# A minibinder against an RTX toxin-activating acyltransferase

The starting design is an 82-residue minibinder that rests its strands and loops against helices and loops of the target, an RTX toxin-activating lysine-acyltransferase from an unclassified Roseateles.

Target sequence: MKGEADVNHRRANEDIGAMVRFAGARPSHGGTSLARFSHALSFAHGLGQTKVFYNGFGQCTGFVVWALLVPDVERRVIRTKRLELHDFEWNEGDSLWIIDFLTRPGSLRPALEYMRDELFKDYRTVSYGRNRNGELVFKRAGRDSKSAFWSSAGDPSREGT

Starting design: EPVRASVRKIGDELEITLREGSDEVTARIPISDILRNGNLATSPVSLGDRRIYILAKAFRDEARGRPRVRVNAYGNRLIVDL

This is the structural model for those sequences.
């Protein structure tokens, strides 16, 4: 009853801590509520809907957090321009939405390739937001498109969440 | 390989079993708690080195039959008739 509890706490704490620290160093997250952000990360982590990228030295090089939305929630998110989810909304549906995705320079392409080829291989579309002149703009990319998100040629950059 | 989940009704509880390789954990959720709240997220359970939340939501089909529960656990989606 001892060793597993310790390991479970360390794994969750390590991943969540890495995501919080990584995001906290970014201007895009400077105004984020710690309580709301840490809850969302902890909750998504416990659903299996986070992935933290570590290099060979154990340093976090980025992370991705996603949700699977039903059409009603998707329409609300698009209408309100707010990716704010109640706990039950995180995996009600089949529409893949990137809730947060950050990488350090140079790590974007490997992360996108992993997401395309492994993590999200069974999804045909992905939806995500990007900041454009201070406004959140949503995009949806299909595997049949030439979107940089799905491109086999890769894209040297990905716009922010 | 992937985390797998199963669910069964045992008396007044739902028993959810999660498996990954040789790791296994079972959680029990009183059906009355699900029906009273309409939905709930469990306290996390440990499966090996994973900390997993289980979501349960009560709903009723148009057929007006007995209520049903959707259980979501680490990428698994299960429907249970009550």
């Amino acid at each position: 009853m001892k060793g597993e509890a310790d390991v479970n706490h360390r794994r969750a704490n390590e991943d969540i801590g890495a995501m919080v620290r990584f995001a906290g160093a970014r201007p895009s997250h400077g105004g984020t509520s710690l309580a709301r952000f840490s809850h969302a990360l902890s909750f998504a982590h416990g659903l299996g809907q986070t992935k933290v990228f570590y290099n060979g030295f154990g340093q976090c090089t980025g992370f991705v957090v996603w949700a699977l939305l039903v059409p009603d929630v998707e329409r609300r998110v698009i209408r309100t321009k707010r990716l704010e989810l109640h706990d039950f909304e995180w995996n009600e549906g089949d529409s893949l939405w990137i809730i947060d995705f950050l990488t350090r320079p140079g790590s974007l392409r490997p992360a996108l390739e992993y997401m395309r080829d492994e993590l999200f291989k069974d999804y045909r579309t992905v939806s995500y937001g990007r900041n454009r002149n201070g406004e959140l703009v949503f995009k949806r990319a299909g595997r049949d498109s030439k979107s940089a998100f799905w491109s086999s040629a890769g894209d040297p950059s990905r716009e922010g969440t | 390989e992937p985390v797998r989940a199963s669910v069964r009704k045992i008396g007044d509880e739902l028993e959810i079993t999660l498996r990954e390789g040789s790791d296994e954990v079972t959680a029990r959720i009183p059906i009355s708690d699900i029906l009273r709240n309409g939905n709930l997220a469990t306290s996390p359970v440990s499966l090996g080195d994973r900390r997993i939340y289980i979501l349960a939501k009560a709903f009723r089909d148009e057929a007006r039959g007995r209520p049903r529960v959707r259980v979501n656990a680490y990428g698994n989606r299960l429907i249970v008739d009550l």

At the centre, binder Tyr53, Leu55 and Tyr74 cover a patch formed by target Phe43, Gly46, Leu47, Gly48 and Phe88. On one flank, binder Asp49 forms a salt bridge with target Arg11. On the other, binder Lys57 and Arg77 pair with target Glu92 and Asp94, respectively.

The structures and binding effects described here, however plausible, are computed predictions, not measurements. Every substitution is in the binder, and each design is compared with the parent sequence, meaning the best design up to that point.

## The flanks at target Arg11 and Asp94

Problem: Is binding lost with Asp49Tyr and Tyr53Phe together?

Solution: Yes, predicted binding declines. In the parent sequence, Asp49 pairs with target Arg11, while Tyr53 lies against target Phe43 and Gly46. The substitutions remove a charge and a hydroxyl. This design cannot be placed reliably on the target, and neither change can be blamed alone.

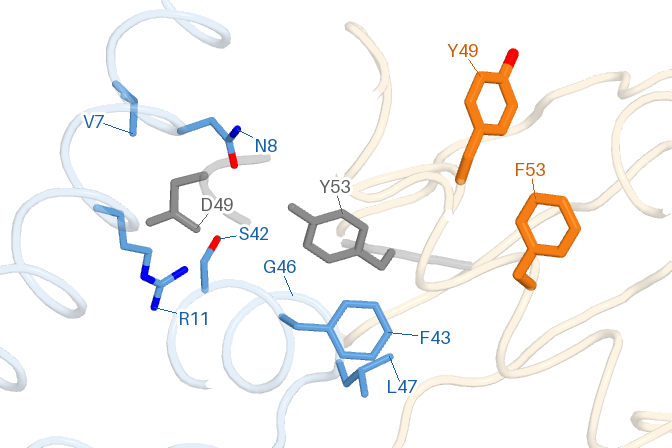
Asp49Tyr and Tyr53Phe overlaid on the parent's pose near target Arg11, Phe43 and Gly46, with old side chains gray, new ones orange and target residues blue. Dashes in these pictures mark polar contacts in a single prediction; a bond that most other predictions lack is treated as absent in the text.

Problem: Does Arg77Gln cost us anything in binding?

Solution: Yes, modelled binding weakens. Binder Arg77 forms a salt bridge with target Asp94 and hydrogen-bonds to the backbone of target Asn91 and Gly93. Glutamine's placement is uncertain, but being shorter and neutral, it probably cannot do both jobs.

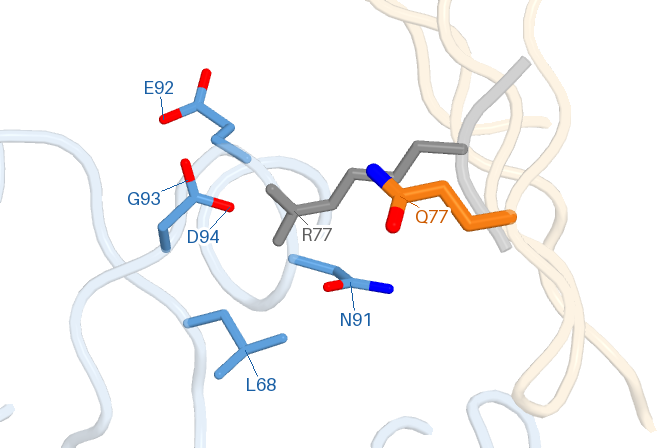
Arg77Gln beside target Asn91, Gly93 and Asp94.

Problem: Briefly, what do Leu55Phe and Arg77Val together do to binding?

Solution: They are predicted to impair it. Binder Leu55 nestles among target Phe43, Leu47 and Phe88, where a ring might be crowded, and valine cannot replace the salt bridge to target Asp94. No dependable structure emerges, and the two effects cannot be separated.

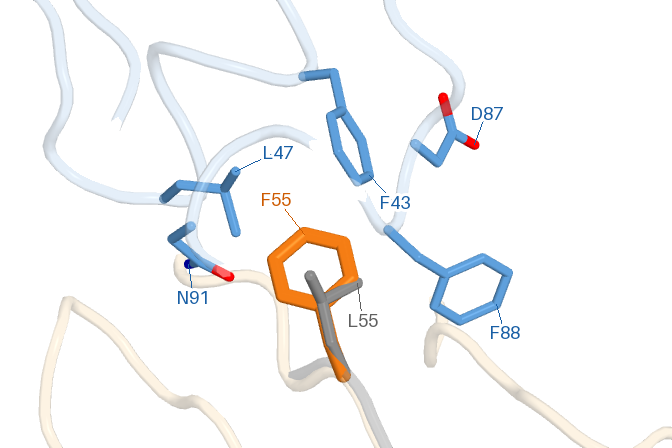
Leu55Phe overlaid on the parent's pose among target Phe43, Leu47 and Phe88.

Problem: Does Arg77Phe tend to improve or spoil binding?

Solution: It tends to spoil predicted binding, and leaves the binder's position unclear. Phenylalanine offers bulk but no charge for target Asp94. Like glutamine and valine, it is neutral, which suggests that arginine's charged tip matters here.

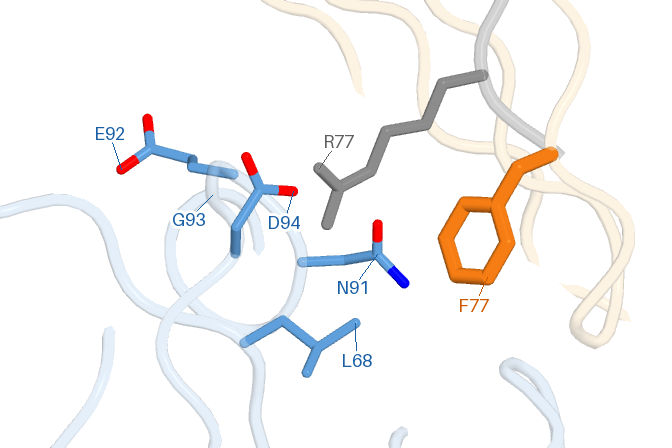
Arg77Phe near target Leu68, Asn91 and Asp94.

Problem: Up, down or flat: how does Arg50Asn affect binding?

Solution: Down, as computed. Binder Arg50 sits close to target Arg11, so removing its charge might seem to relieve repulsion. The old contacts do not explain the decline, and the new ones cannot be established.

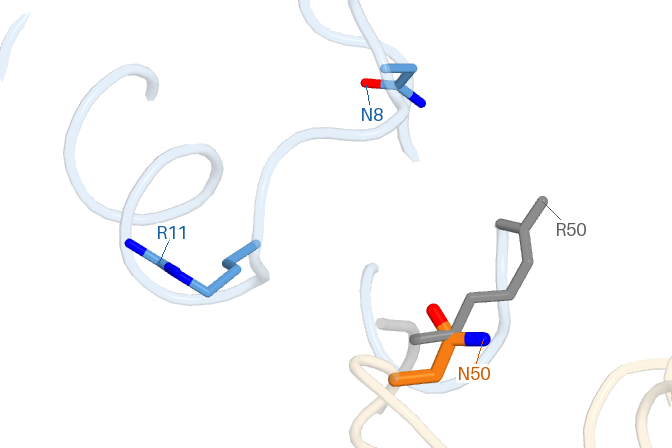
Arg50Asn near target Asn8 and Arg11.

Problem: Would dropping Arg50Pro from the panel mean missing a better binder?

Solution: No, expected binding declines, again without a trustworthy placement. Proline can disrupt a strand, but asparagine also loses here, so arginine may contribute something its proximity to target Arg11 does not reveal. The starting design remains the parent sequence.

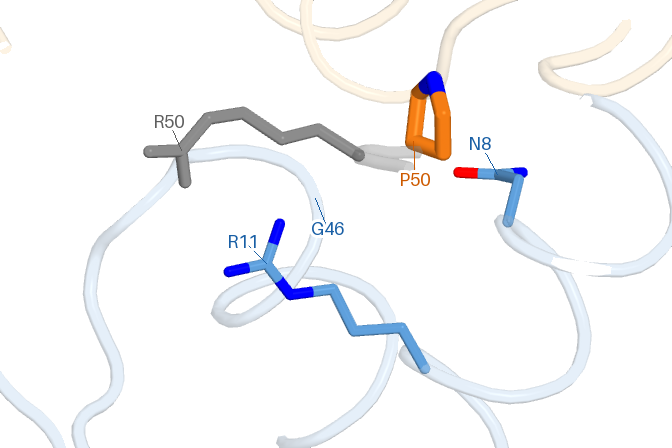
Arg50Pro overlaid on the parent's pose near target Asn8, Arg11 and Gly46.

## Around target Leu47, Phe88 and Glu92

Problem: Is binding lost with Gly75Met?

Solution: No, predicted binding improves. Glycine in this binder loop only grazes target Leu47. Methionine reaches target Gln49 and Leu68, and its backbone hydrogen-bonds to that of Leu47, so the flexible, nonpolar side chain may help seat the loop. A hydrogen bond to target Asn91 also passes from binder Asn72 to Arg77. Met75 is carried forward.

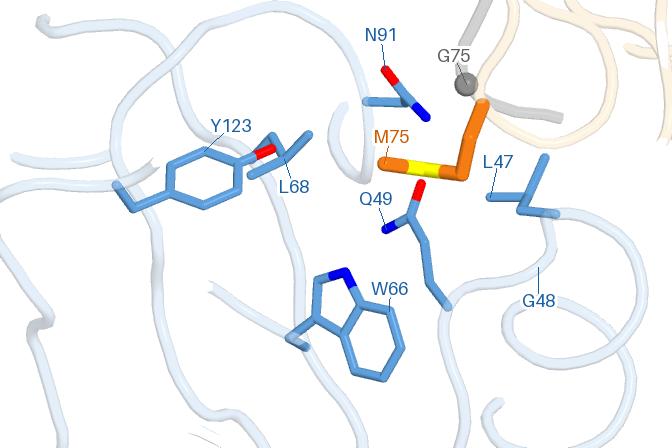
Gly75Met among target Leu47, Gln49 and Leu68.

Problem: Does Lys57Arg cost us anything in binding?

Solution: No, it gains modelled binding. Both side chains reach from the strand to form a salt bridge with target Glu92, though arginine's broader tip may pair more favorably. The backbone of target Asn91 gains a hydrogen bond from binder Arg70 and loses those from Asn72 and Arg77, so the cause is not clear-cut. Arg57 joins the parent sequence.

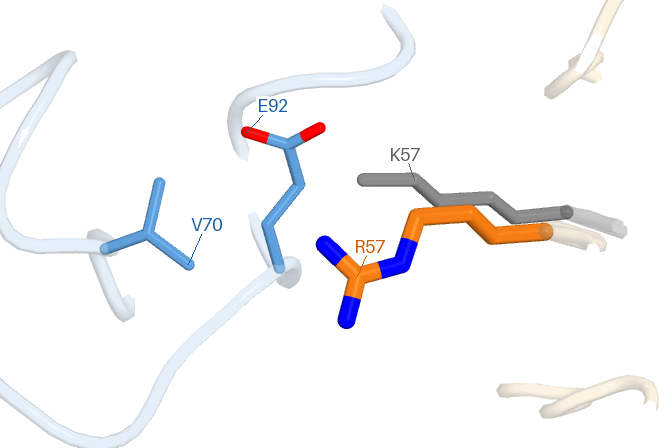
Lys57Arg beside target Val70 and Glu92.

Problem: Briefly, what do Leu40Arg and Thr42Ile together do to binding?

Solution: They are predicted to improve it. Neither original strand residue touches the target consistently. Now binder Arg40 leans on target Phe88 and pairs with Glu92, while binder Ile42 meets target Phe43. They appear to take over the aromatic contacts that binder Asn39 and Ala41 give up.

Hydrogen bonds to the backbone of target Asn91 switch back from binder Arg70 to Asn72 and Arg77. Both substitutions are kept, and neither can claim the gain alone.

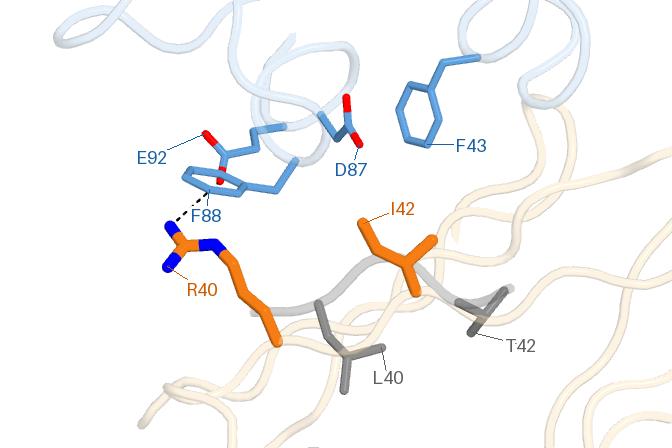
Leu40Arg and Thr42Ile beside target Phe43, Phe88 and Glu92.

## The central patch around target Phe43 and Gly46

Problem: Does Tyr53Trp tend to improve or spoil binding?

Solution: It tends to spoil computed binding. Tryptophan keeps tyrosine's packing against target Phe43 and Gly46 and its backbone hydrogen bond to Gly46. The contacts leave the loss unexplained, though the larger ring may fit less closely.

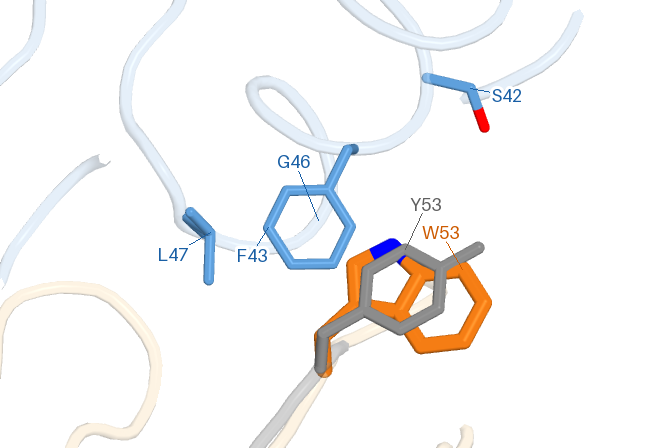
Tyr53Trp against target Phe43 and Gly46.

Problem: Up, down or flat: how does Ile52Thr affect binding?

Solution: Sharply down, in the prediction. Isoleucine only brushes target Gly46, whereas threonine hydrogen-bonds to its backbone, and binder Tyr53 gains contact with target Leu47. However, binder Ile42 loses target Phe43, and binder Asp49 loses its packing and salt bridge with target Arg11. The new bond may shift the strand at the expense of more valuable contacts.

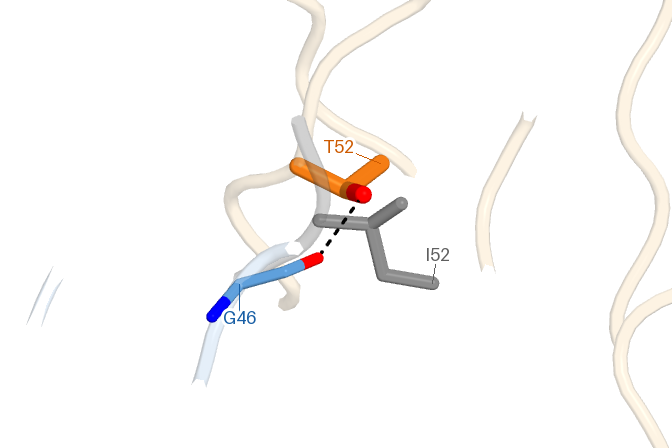
Ile52Thr beside target Gly46.

Problem: Would dropping Tyr74Asn from the panel mean missing a better binder?

Solution: No, predicted binding declines. The loop tyrosine covers target Gly46, Leu47 and Gly48, and asparagine trades that coverage for a hydrogen bond to the Gly48 backbone. Binder Met75 and Asn72 also lose their bonds to the target backbone. A broad ring probably suits this glycine-rich surface better.

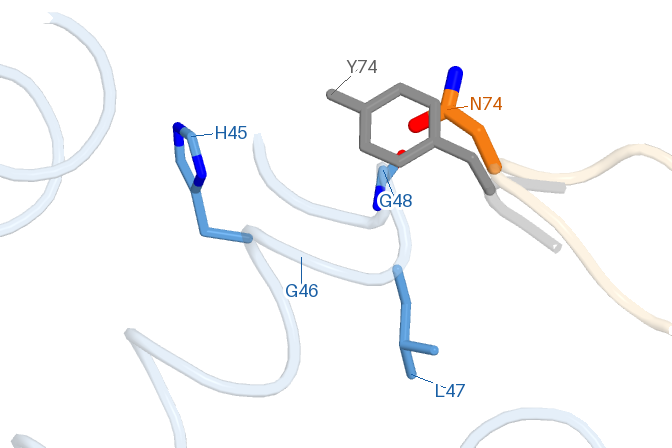
Tyr74Asn near target Gly46, Leu47 and Gly48.

Problem: Is binding lost with Arg40Tyr?

Solution: Yes, modelled binding declines. Tyrosine still rests on target Phe88 but forfeits the salt bridge to target Glu92, and binder Asn72 and Met75 again lose bonds to the target backbone. Arginine's charge seems to add something beyond packing.

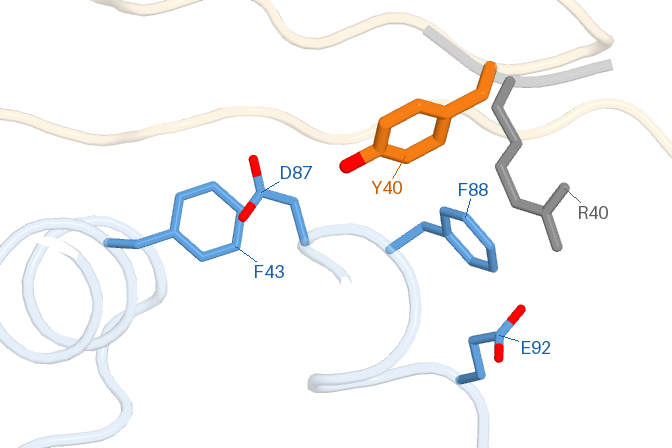
Arg40Tyr beside target Phe88 and Glu92.

Problem: Does Tyr53Lys cost us anything in binding?

Solution: Yes, binding is expected to weaken. Lysine retains the packing against target Phe43 and Gly46, along with the backbone bond, so the contacts again offer no explanation. With tryptophan also losing, tyrosine's particular size and shape may be what fits.

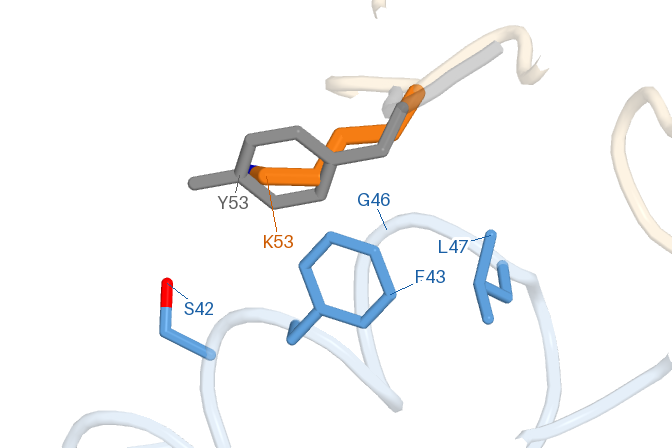
Tyr53Lys against target Phe43 and Gly46.

## The polar edges at target Arg11 and Asn91

Problem: Briefly, what does Asp49Arg do to binding?

Solution: It is predicted to impair it. The loop residue still touches target Arg11, but a salt bridge becomes a meeting of positive charges, the likely cause of the decline. Binder Asn72 also loses its bond to the backbone of target Asn91.

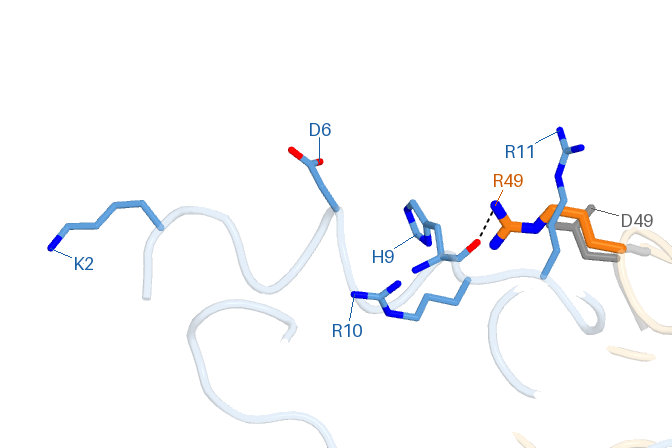
Asp49Arg near target Arg10 and Arg11.

Problem: Does Asn72Asp tend to improve or spoil binding?

Solution: It greatly improves predicted binding. This strand residue stays against target Asn91 but gives up its hydrogen bonds there. Instead, binder Arg57 bonds to target Asn91 and the Phe88 backbone, and binder Arg70 bonds to the Asn91 backbone. The new negative charge may organize these arginines, apparently outweighing the lost contacts of binder Leu55 with target Leu47 and binder Met75 with target Leu68. Asp72 is kept.

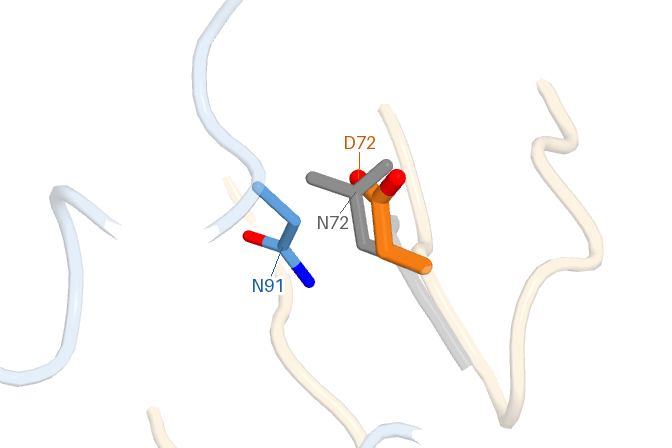
Asn72Asp beside target Asn91.

## The whole interface

The best design combines Leu40Arg, Thr42Ile, Lys57Arg, Asn72Asp and Gly75Met. It is predicted to bind far better than the starting design, and its interface is modelled with confidence.

Final design: EPVRASVRKIGDELEITLREGSDEVTARIPISDILRNGNRAISPVSLGDRRIYILARAFRDEARGRPRVRVDAYMNRLIVDL

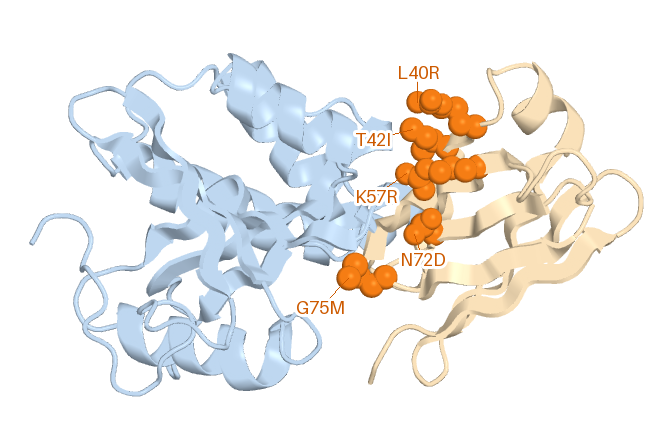
The final complex, with the target pale blue, the binder pale orange and side chains that differ from the start as orange spheres.

At the centre, the predictions favor covering target Phe43 and Phe88 with binder Arg40, Ile42, Tyr53 and Leu55. Along target Gly46 to Gln49, they favor a ring at binder position 74 and methionine at 75, with binder Tyr53 and Met75 making backbone-to-backbone hydrogen bonds.

On the flanks, they favor complementary charges: binder Asp49 for target Arg11, and binder Arg77 for target Asp94. Around target Asn91, they prefer an acidic Asp72 on the binder, accompanied by hydrogen-bonding arginines at 57 and 70.

In the binder, the predictions argue against neutralizing Arg40 or Arg77, reversing the charge of Asp49, exchanging Tyr53 for tryptophan or lysine, and shrinking Tyr74 to asparagine. They also favor keeping Arg50 and especially Ile52, although neither looks valuable from its direct contacts.